# Mutating a nanobody against an archaeal RNA-binding protein

The target is an RNA-binding protein, or possibly one domain of it, from a Candidatus Verstraetearchaeota archaeon. The site is a patch of largely hydrophobic strand residues, with charged side chains, loops and a helix alongside.

Target sequence: MMLELRVKHRYPLRGRESREVLRTLSELYPKLYSALAINSRKAHVERMITDRGQEVYSVNGRPVLIKLDEDALVPAITAMHVCSDDVPKVVVDRGAIPHIANGADVMAPGVVQVEGEFEVGDIVAIADEKYRKIIAIGVALTSSGELRCMKKGKVVKNLHYVGDKLWKLIQKVYG

Starting nanobody: DVQLQASGGGSVQAGGSLRLSCVASQNLFLFRSLGWYRQVPGSQRERVALIFFNLQEYAGSVEGRFTISRDNAKNSIYLQMNNLKPEDSAVYYCRARGAGTYWGQGTQVTVSS

Here is the predicted structure of the unmutated complex.
Amino acid sequence: MMLELRVKHRYPLRGRESREVLRTLSELYPKLYSALAINSRKAHVERMITDRGQEVYSVNGRPVLIKLDEDALVPAITAMHVCSDDVPKVVVDRGAIPHIANGADVMAPGVVQVEGEFEVGDIVAIADEKYRKIIAIGVALTSSGELRCMKKGKVVKNLHYVGDKLWKLIQKVYG
Amino acid sequence: DVQLQASGGGSVQAGGSLRLSCVASQNLFLFRSLGWYRQVPGSQRERVALIFFNLQEYAGSVEGRFTISRDNAKNSIYLQMNNLKPEDSAVYYCRARGAGTYWGQGTQVTVSS
Repeated sequence: MMLELRVKHRYPLRGRESREVLRTLSELYPKLYSALAINSRKAHVERMITDRGQEVYSVNGRPVLIKLDEDALVPAITAMHVCSDDVPKVVVDRGAIPHIANGADVMAPGVVQVEGEFEVGDIVAIADEKYRKIIAIGVALTSSGELRCMKKGKVVKNLHYVGDKLWKLIQKVYG
Repeated sequence: DVQLQASGGGSVQAGGSLRLSCVASQNLFLFRSLGWYRQVPGSQRERVALIFFNLQEYAGSVEGRFTISRDNAKNSIYLQMNNLKPEDSAVYYCRARGAGTYWGQGTQVTVSS
């Protein structure tokens, strides 16, 4: 079994497929879409499929959307570094950062701040407390209201983080 | 705009089964979560089941009896309801949540003793 994630297919999208990616981006992440200043008539949209079945969609060489599996579509972390205003944030303390950078879920004691509102199942950005950088993207296991009162337990499932295999492949191909 | 069309409700004896269906007018991957809620007259609409990122959550009162699922090719969400009880009687609503929140029109489930 290979230790590294590999590109299986990479190709430009045309016509309807290209428009669907751009429309999806604009509907799910309108502030990001605006911040990227995409000229939709000239945009070069690519699909990259990994050997594990993840799909990375890029616009003009920049990753924007990632399909982690059939049921999971998230913004690319580097796109959130451009604009993360469409996504609520969970800010974690310094003690939690090494664990999250190794794929751990966010636990309630590690949360120092919640920005915005979310329900169970919403996409949440995980940010470090010092630089406020997005270090991971996850899915909420609790509501934001519940989280503010929680002293223990899992609050965000870590789906994709800076330094994971997918991150490294994306940086190699687009970075 | 997003439209959700719910169906599959009806009357059934206690212990019976029903399968609810909900068809979306758009691709399901545009939504972060998909779910079923229910409401009895005089009460708030309550969450029954959610599906998100291959995870599933259930209200305690239905856990082990109900199963939520999705079929992305058909833009459809399902709720399989087994071992139904009279307290499951309600109007069931499907919900899709992405950038916004969208509701189906509801389908009545009635479970007789």

Numbering is sequential along each chain and follows no antibody scheme. All structures and shifts in binding here are computed, not measured. Each round mutates the parent, the best design so far.

## Round 1: Arg97His/Ala99Pro

In the nanobody's CDR3, Arg97 forms salt bridges with target Glu119 and Asp122, while Ala99 grazes the target helix at Glu27 and Leu28. The mutant is a poorer predicted binder. His97 offers only a hydrogen bond to Asp122, and although Pro99 rests on Leu28, CDR1 and CDR2 lose some packing. The missing salt bridges are a likely cost, though proline may also distort the loop.

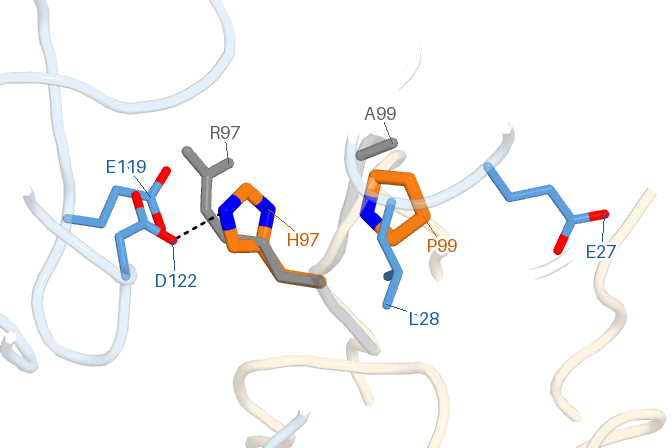
Arg97His/Ala99Pro, with old side chains in gray, new ones in orange, and target Glu27, Leu28, Glu119 and Asp122 in blue. Only one of the repeated predictions is pictured each time, with dashes for its possible hydrogen bonds; some don't hold up in repeat predictions, and the text doesn't count them.

## Round 2: Phe29Tyr/Arg95Asn/Arg97Val

CDR1's Phe29 lies against target Leu73; both CDR3 arginines pair with target Glu119, and Arg97 also with Asp122. This gives a far poorer predicted binder, with no reliable docking. Taking both positive charges away from an acidic patch is the probable cause.

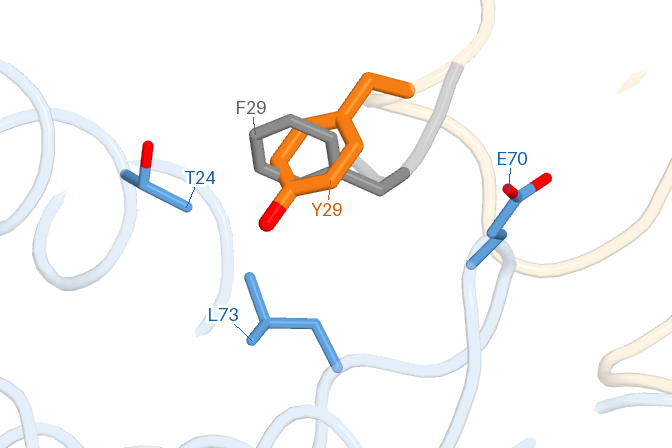
Phe29Tyr beside target Thr24, Glu70 and Leu73.

## Round 3: Phe52Tyr/Glu57Pro/Ala99Asn

CDR2's Phe52 covers target Val120, Gly121, Val139 and Leu141, while binder Glu57 and Ala99 only brush the surface. The variant is a poorer predicted binder. Tyr52 loses Leu141, Pro57 makes no lasting contact, and Asn99 hydrogen-bonds to the backbone of target Glu27. A hydroxyl may suit this nonpolar surface badly, or proline may strain CDR2.

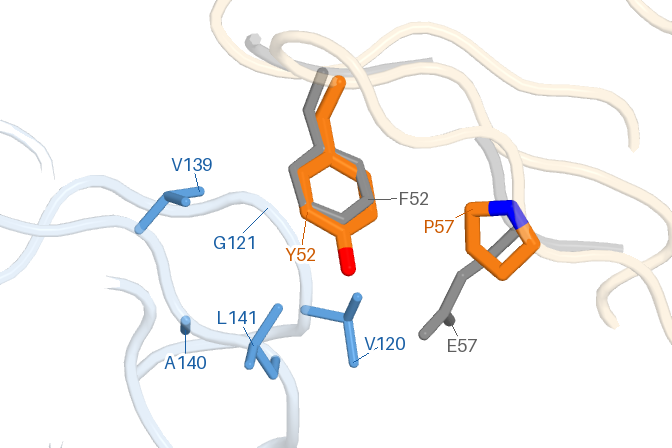
Phe52Tyr/Glu57Pro near target Val120, Gly121, Val139 and Leu141.

## Round 4: Arg32Lys/Leu55Asn

CDR1's Arg32 hydrogen-bonds to the backbone of target Leu28 and leans on Asp122 and Ile123; CDR2's Leu55 skims target Leu141 and Lys157. The pair makes a poorer predicted binder. Lys32 retains only Asp122, and Asn55 just reaches Lys157, so contacts seem to be lost with nothing in return.

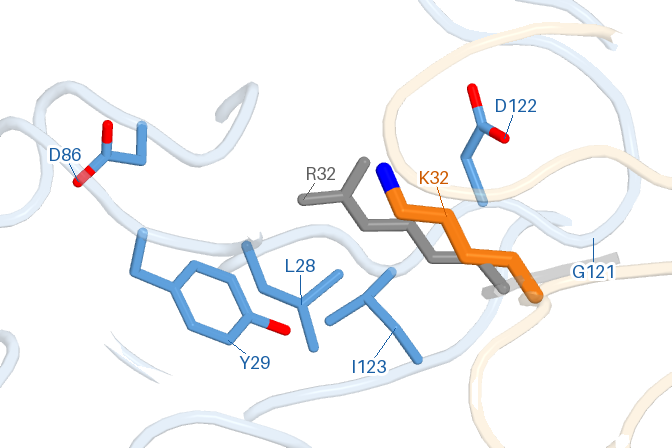
Arg32Lys among target Leu28, Gly121, Asp122 and Ile123.

## Round 5: Phe29Tyr/Arg32Asn/Gln56Lys

Binder Phe29 sits on target Leu73, Arg32 spans target Leu28, Asp122 and Ile123, and CDR2's Gln56 has no regular partner. This design is a better predicted binder and becomes the parent. Tyr29 keeps Leu73, Asn32 keeps only Ile123, and Lys56 has no regular partner either. The contacts do not explain the gain, and no single mutation can claim it.

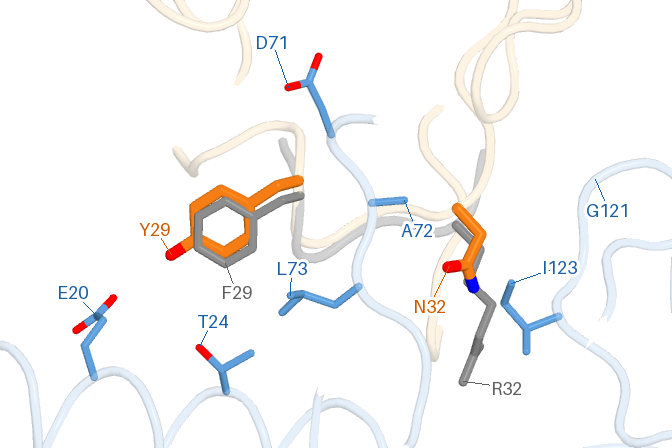
Phe29Tyr/Arg32Asn with target Leu73, Gly121 and Ile123.

## Round 6: Phe52Ala/Asn54Asp

In CDR2, Phe52 lies across target Val120, Gly121, Val139 and Leu141, and Asn54 hardly reaches target Glu70 and Lys157. The result is a better predicted binder, and both mutations are carried forward. Ala52 touches just Gly121, while Asp54 forms a salt bridge with Lys157. Elsewhere, binder Tyr29 gains a main-chain hydrogen bond with target Leu73, Asn32 bonds to the backbone of target Gly121, and Leu55 settles on target Leu141. Removing the ring may let the loops seat more closely, though its effect cannot be separated from that of the new charge pair.

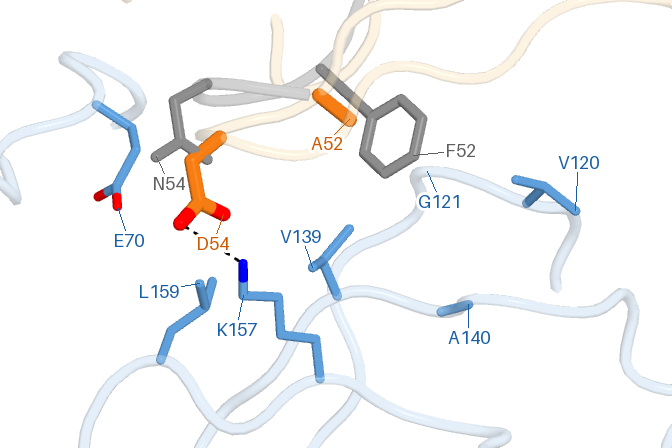
Phe52Ala/Asn54Asp facing target Val120, Gly121, Val139 and Lys157.

## Round 7: Ser33Ile/Asp54Asn/Arg95Leu

CDR1's Ser33 sits against target Gly121, while binder Asp54 and Arg95 pair with target Lys157 and Glu119, respectively. The mutant is a much poorer predicted binder and cannot be placed with confidence. Two charges used in salt bridges are gone, and isoleucine may be too bulky beside Gly121.

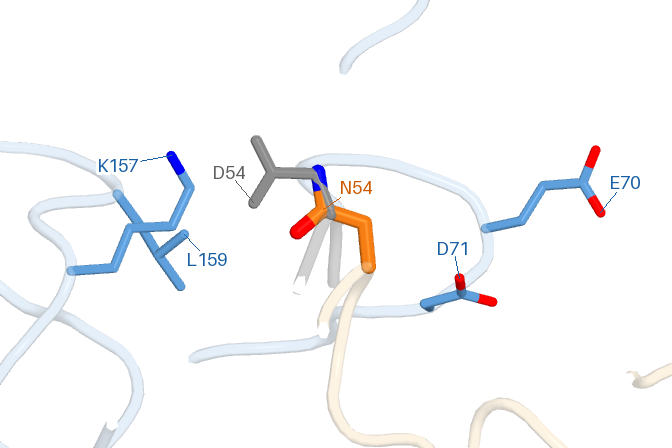
Asp54Asn near target Glu70, Asp71, Lys157 and Leu159.

## Round 8: Tyr29Phe/Phe53Leu

Binder Tyr29 contacts target Lys67 and Leu73, and CDR2's Phe53 nestles among target Ala72, Val74, Ile123, Val139 and Leu159. A far poorer predicted binder results. Leu53 loses Val74. Phe29 adds contacts with target Glu70 and Asp71 but lacks the main-chain bond to Leu73, and binder Asp54 packs less closely against target Lys157. Leucine probably underfills the hydrophobic patch, though the lost hydroxyl may matter too.

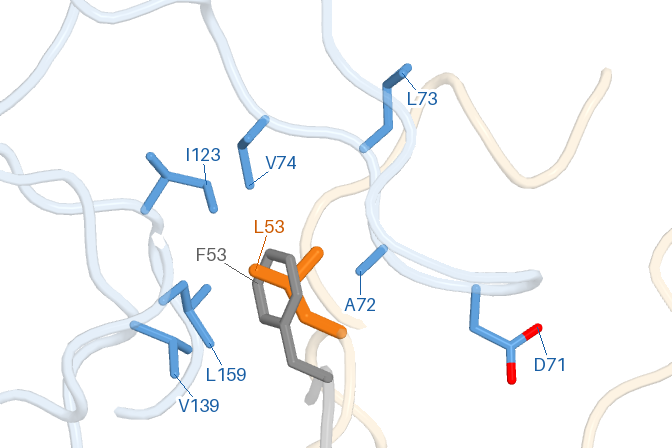
Phe53Leu among target Ala72, Val74, Ile123, Val139 and Leu159.

## Round 9: Phe53Leu/Arg95His

The parent's Phe53 occupies that hydrophobic patch, and its Arg95 pairs with target Glu119. This variant is a much poorer predicted binder, with no dependable pose. Histidine is short and mostly neutral, so two separate anchors are plausibly weakened at once.

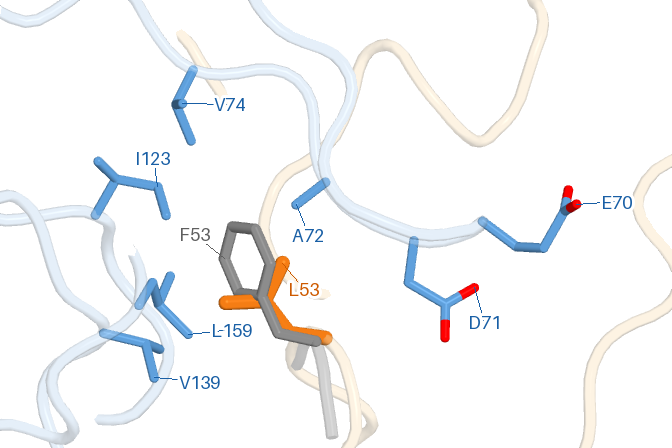
Phe53Leu with target Ala72, Val74, Ile123 and Leu159.

## Round 10: Arg95Lys/Ala99Asn

In CDR3, Arg95 bridges to target Glu119, and Ala99 lightly touches the target helix. The mutations yield a poorer predicted binder. Lys95 keeps the salt bridge and Asn99 bonds to the backbone of target Glu27, but binder Tyr29 loses target Lys67, and Asn32 its bond to target Gly121. The altered CDR3 may be pulling CDR1 out of position.

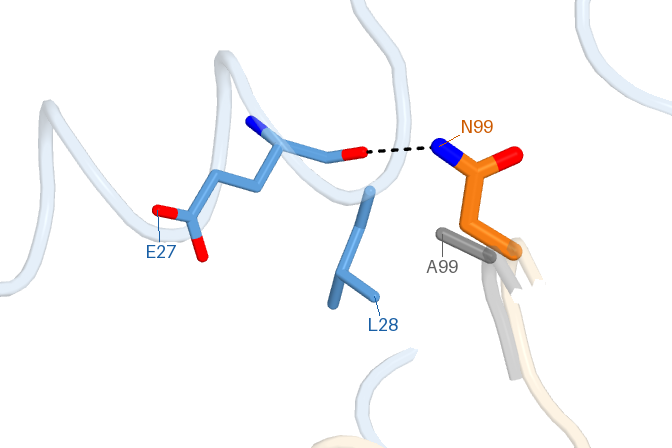
Ala99Asn beside target Glu27 and Leu28.

## Round 11: Phe53Ile/Asp54Gln/Leu55Ala

These consecutive CDR2 residues engage the target's hydrophobic patch, Lys157 and Leu141, in that order. The triple mutant is a poorer predicted binder. Ile53 misses target Val74 and Val139, Gln54 trades the salt bridge for contact with target Leu159, and Ala55 loses touch. Binder Leu30 picks up target Thr24, but CDR1's hydrogen bonds to the target backbone disappear. Any of these losses could contribute.

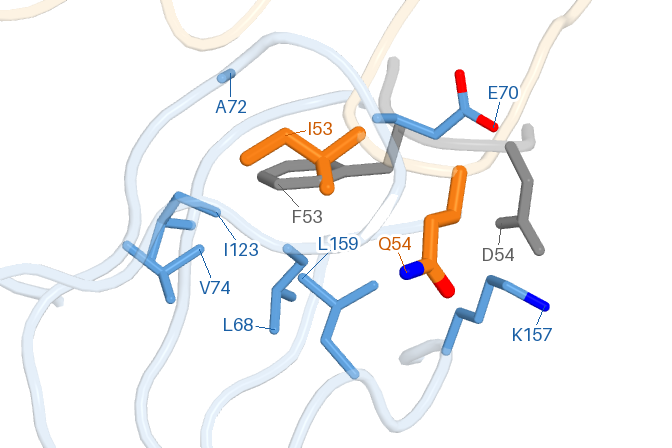
Phe53Ile/Asp54Gln near target Ala72, Val74, Lys157 and Leu159.

## Round 12: Leu55Ile/Ala99Ser

Binder Leu55 rests on target Leu141, and Ala99 grazes target Glu27 and Leu28. Predicted binding is essentially unchanged, so the parent stays. Ile55 adds target Lys157 and Ser99 meets Leu28, but these peripheral contacts appear to be worth little.

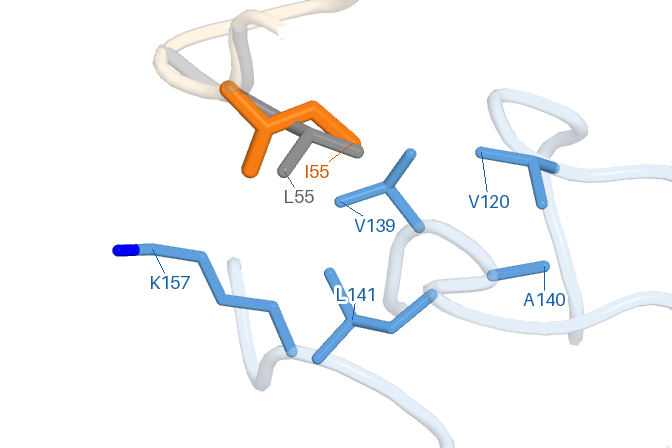
Leu55Ile beside target Val139, Leu141 and Lys157.

## Round 13: Tyr29Trp/Phe53Lys

The parent's Tyr29 lies along target Lys67 and Leu73, with Phe53 in the hydrophobic patch. The new design is a far poorer predicted binder. Trp29 keeps only its packing against Leu73. Lys53 bonds to that residue's backbone but loses target Val74 and Leu159. Framework Arg70 gains contact with target Asp71, while binder Asn32 loses its bond to target Gly121. Placing a charge among nonpolar side chains is probably costly, and tryptophan may fit badly as well.

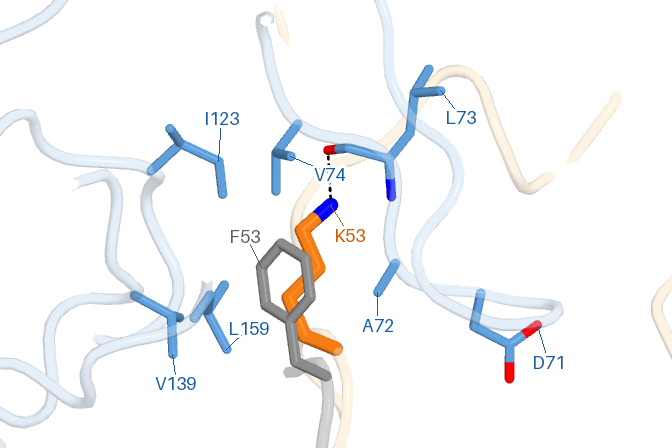
Phe53Lys among target Ala72, Leu73, Val74, Ile123 and Leu159.

## Round 14: Leu30Ile/Leu55Ile

CDR1's Leu30 brushes target Thr24 and Leu28, and CDR2's Leu55 contacts target Leu141. The variant is neither a better nor a poorer predicted binder, and is not kept. Ile30 only skims Leu28, while Ile55 extends to target Val139 and Lys157. Both positions seem to tolerate a similar aliphatic side chain.

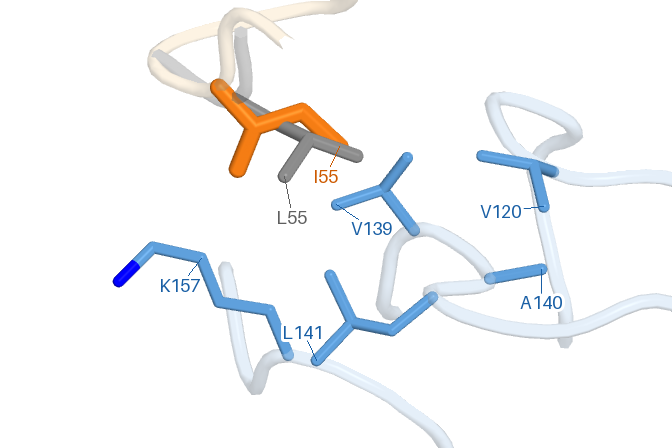
Leu55Ile with target Val120, Val139, Leu141 and Lys157.

## Round 15: Leu50Ile/Phe53Ile/Arg95Lys

CDR2's Leu50 touches target Val120, Phe53 fills the hydrophobic patch, and CDR3's Arg95 pairs with target Glu119. Together the mutations make a much poorer predicted binder. Ile50 and Lys95 keep their partners, but Ile53 again misses target Val74 and Val139. CDR1 loses its hydrogen bonds to the target backbone and its Ser33 contact, although binder Leu30 and Arg97 gain some packing. This suggests that the Phe53 ring also helps seat CDR1.

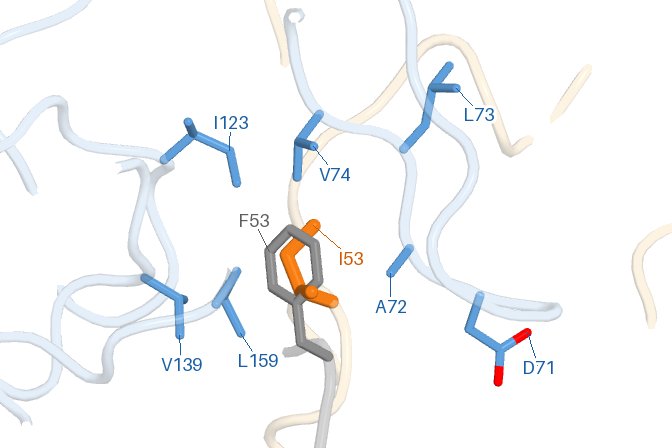
Phe53Ile among target Ala72, Val74, Ile123, Val139 and Leu159.

## Round 16: Leu50Tyr/Ala52Gly

Binder Leu50 and Ala52 lie against target Val120 and Gly121, respectively. This is a far poorer predicted binder, with no trustworthy placement. Tyrosine may crowd Val120 and glycine may loosen CDR2, but there are no contacts to check either idea against.

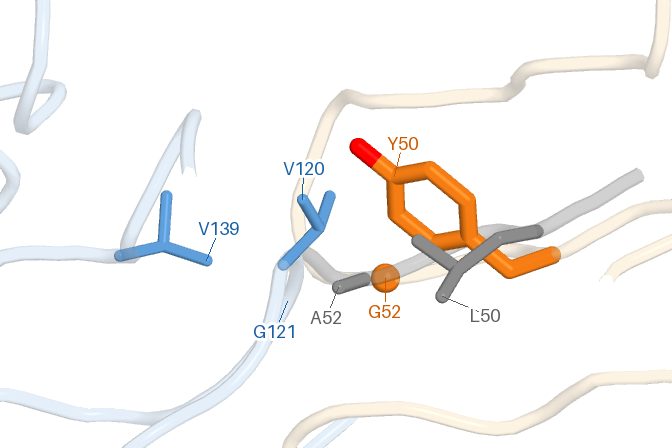
Leu50Tyr/Ala52Gly near target Val120, Gly121 and Val139.

## The best design

The best predicted binder comes from round 6. It carries Phe29Tyr/Arg32Asn/Phe52Ala/Asn54Asp/Gln56Lys, and its interface is modelled with confidence.

Final sequence: DVQLQASGGGSVQAGGSLRLSCVASQNLYLFNSLGWYRQVPGSQRERVALIAFDLKEYAGSVEGRFTISRDNAKNSIYLQMNNLKPEDSAVYYCRARGAGTYWGQGTQVTVSS

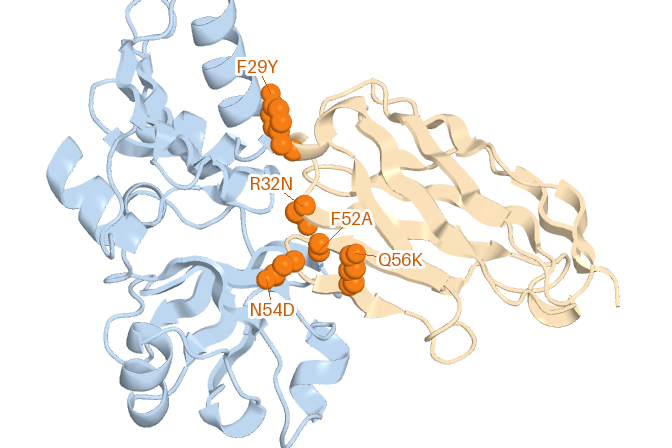
The final complex, with the target in pale blue, the nanobody in pale orange and its mutated side chains as orange spheres.

## What this target wants

The predictions favor phenylalanine at binder position 53, set among target Ala72, Val74, Ile123, Val139 and Leu159. Every variant with leucine, isoleucine or lysine there fares worse, although each carries other mutations. Around that center they favor complementary charges: Asp54 for target Lys157, and Arg95 and Arg97 for the target's acidic Glu119 and Asp122.

They also favor a close approach to the target backbone, with compact binder Asn32, Ser33 and Ala52 at target Gly121, and binder Tyr29 along target Leu73. Aliphatic residues at binder positions 50 and 55 suit target Val120 and Leu141. The changes to avoid, on these predictions, are shrinking or charging residue 53, removing the salt bridges and, more tentatively, adding bulk at 33 or 50. Extra contact with the target helix shows no predicted benefit.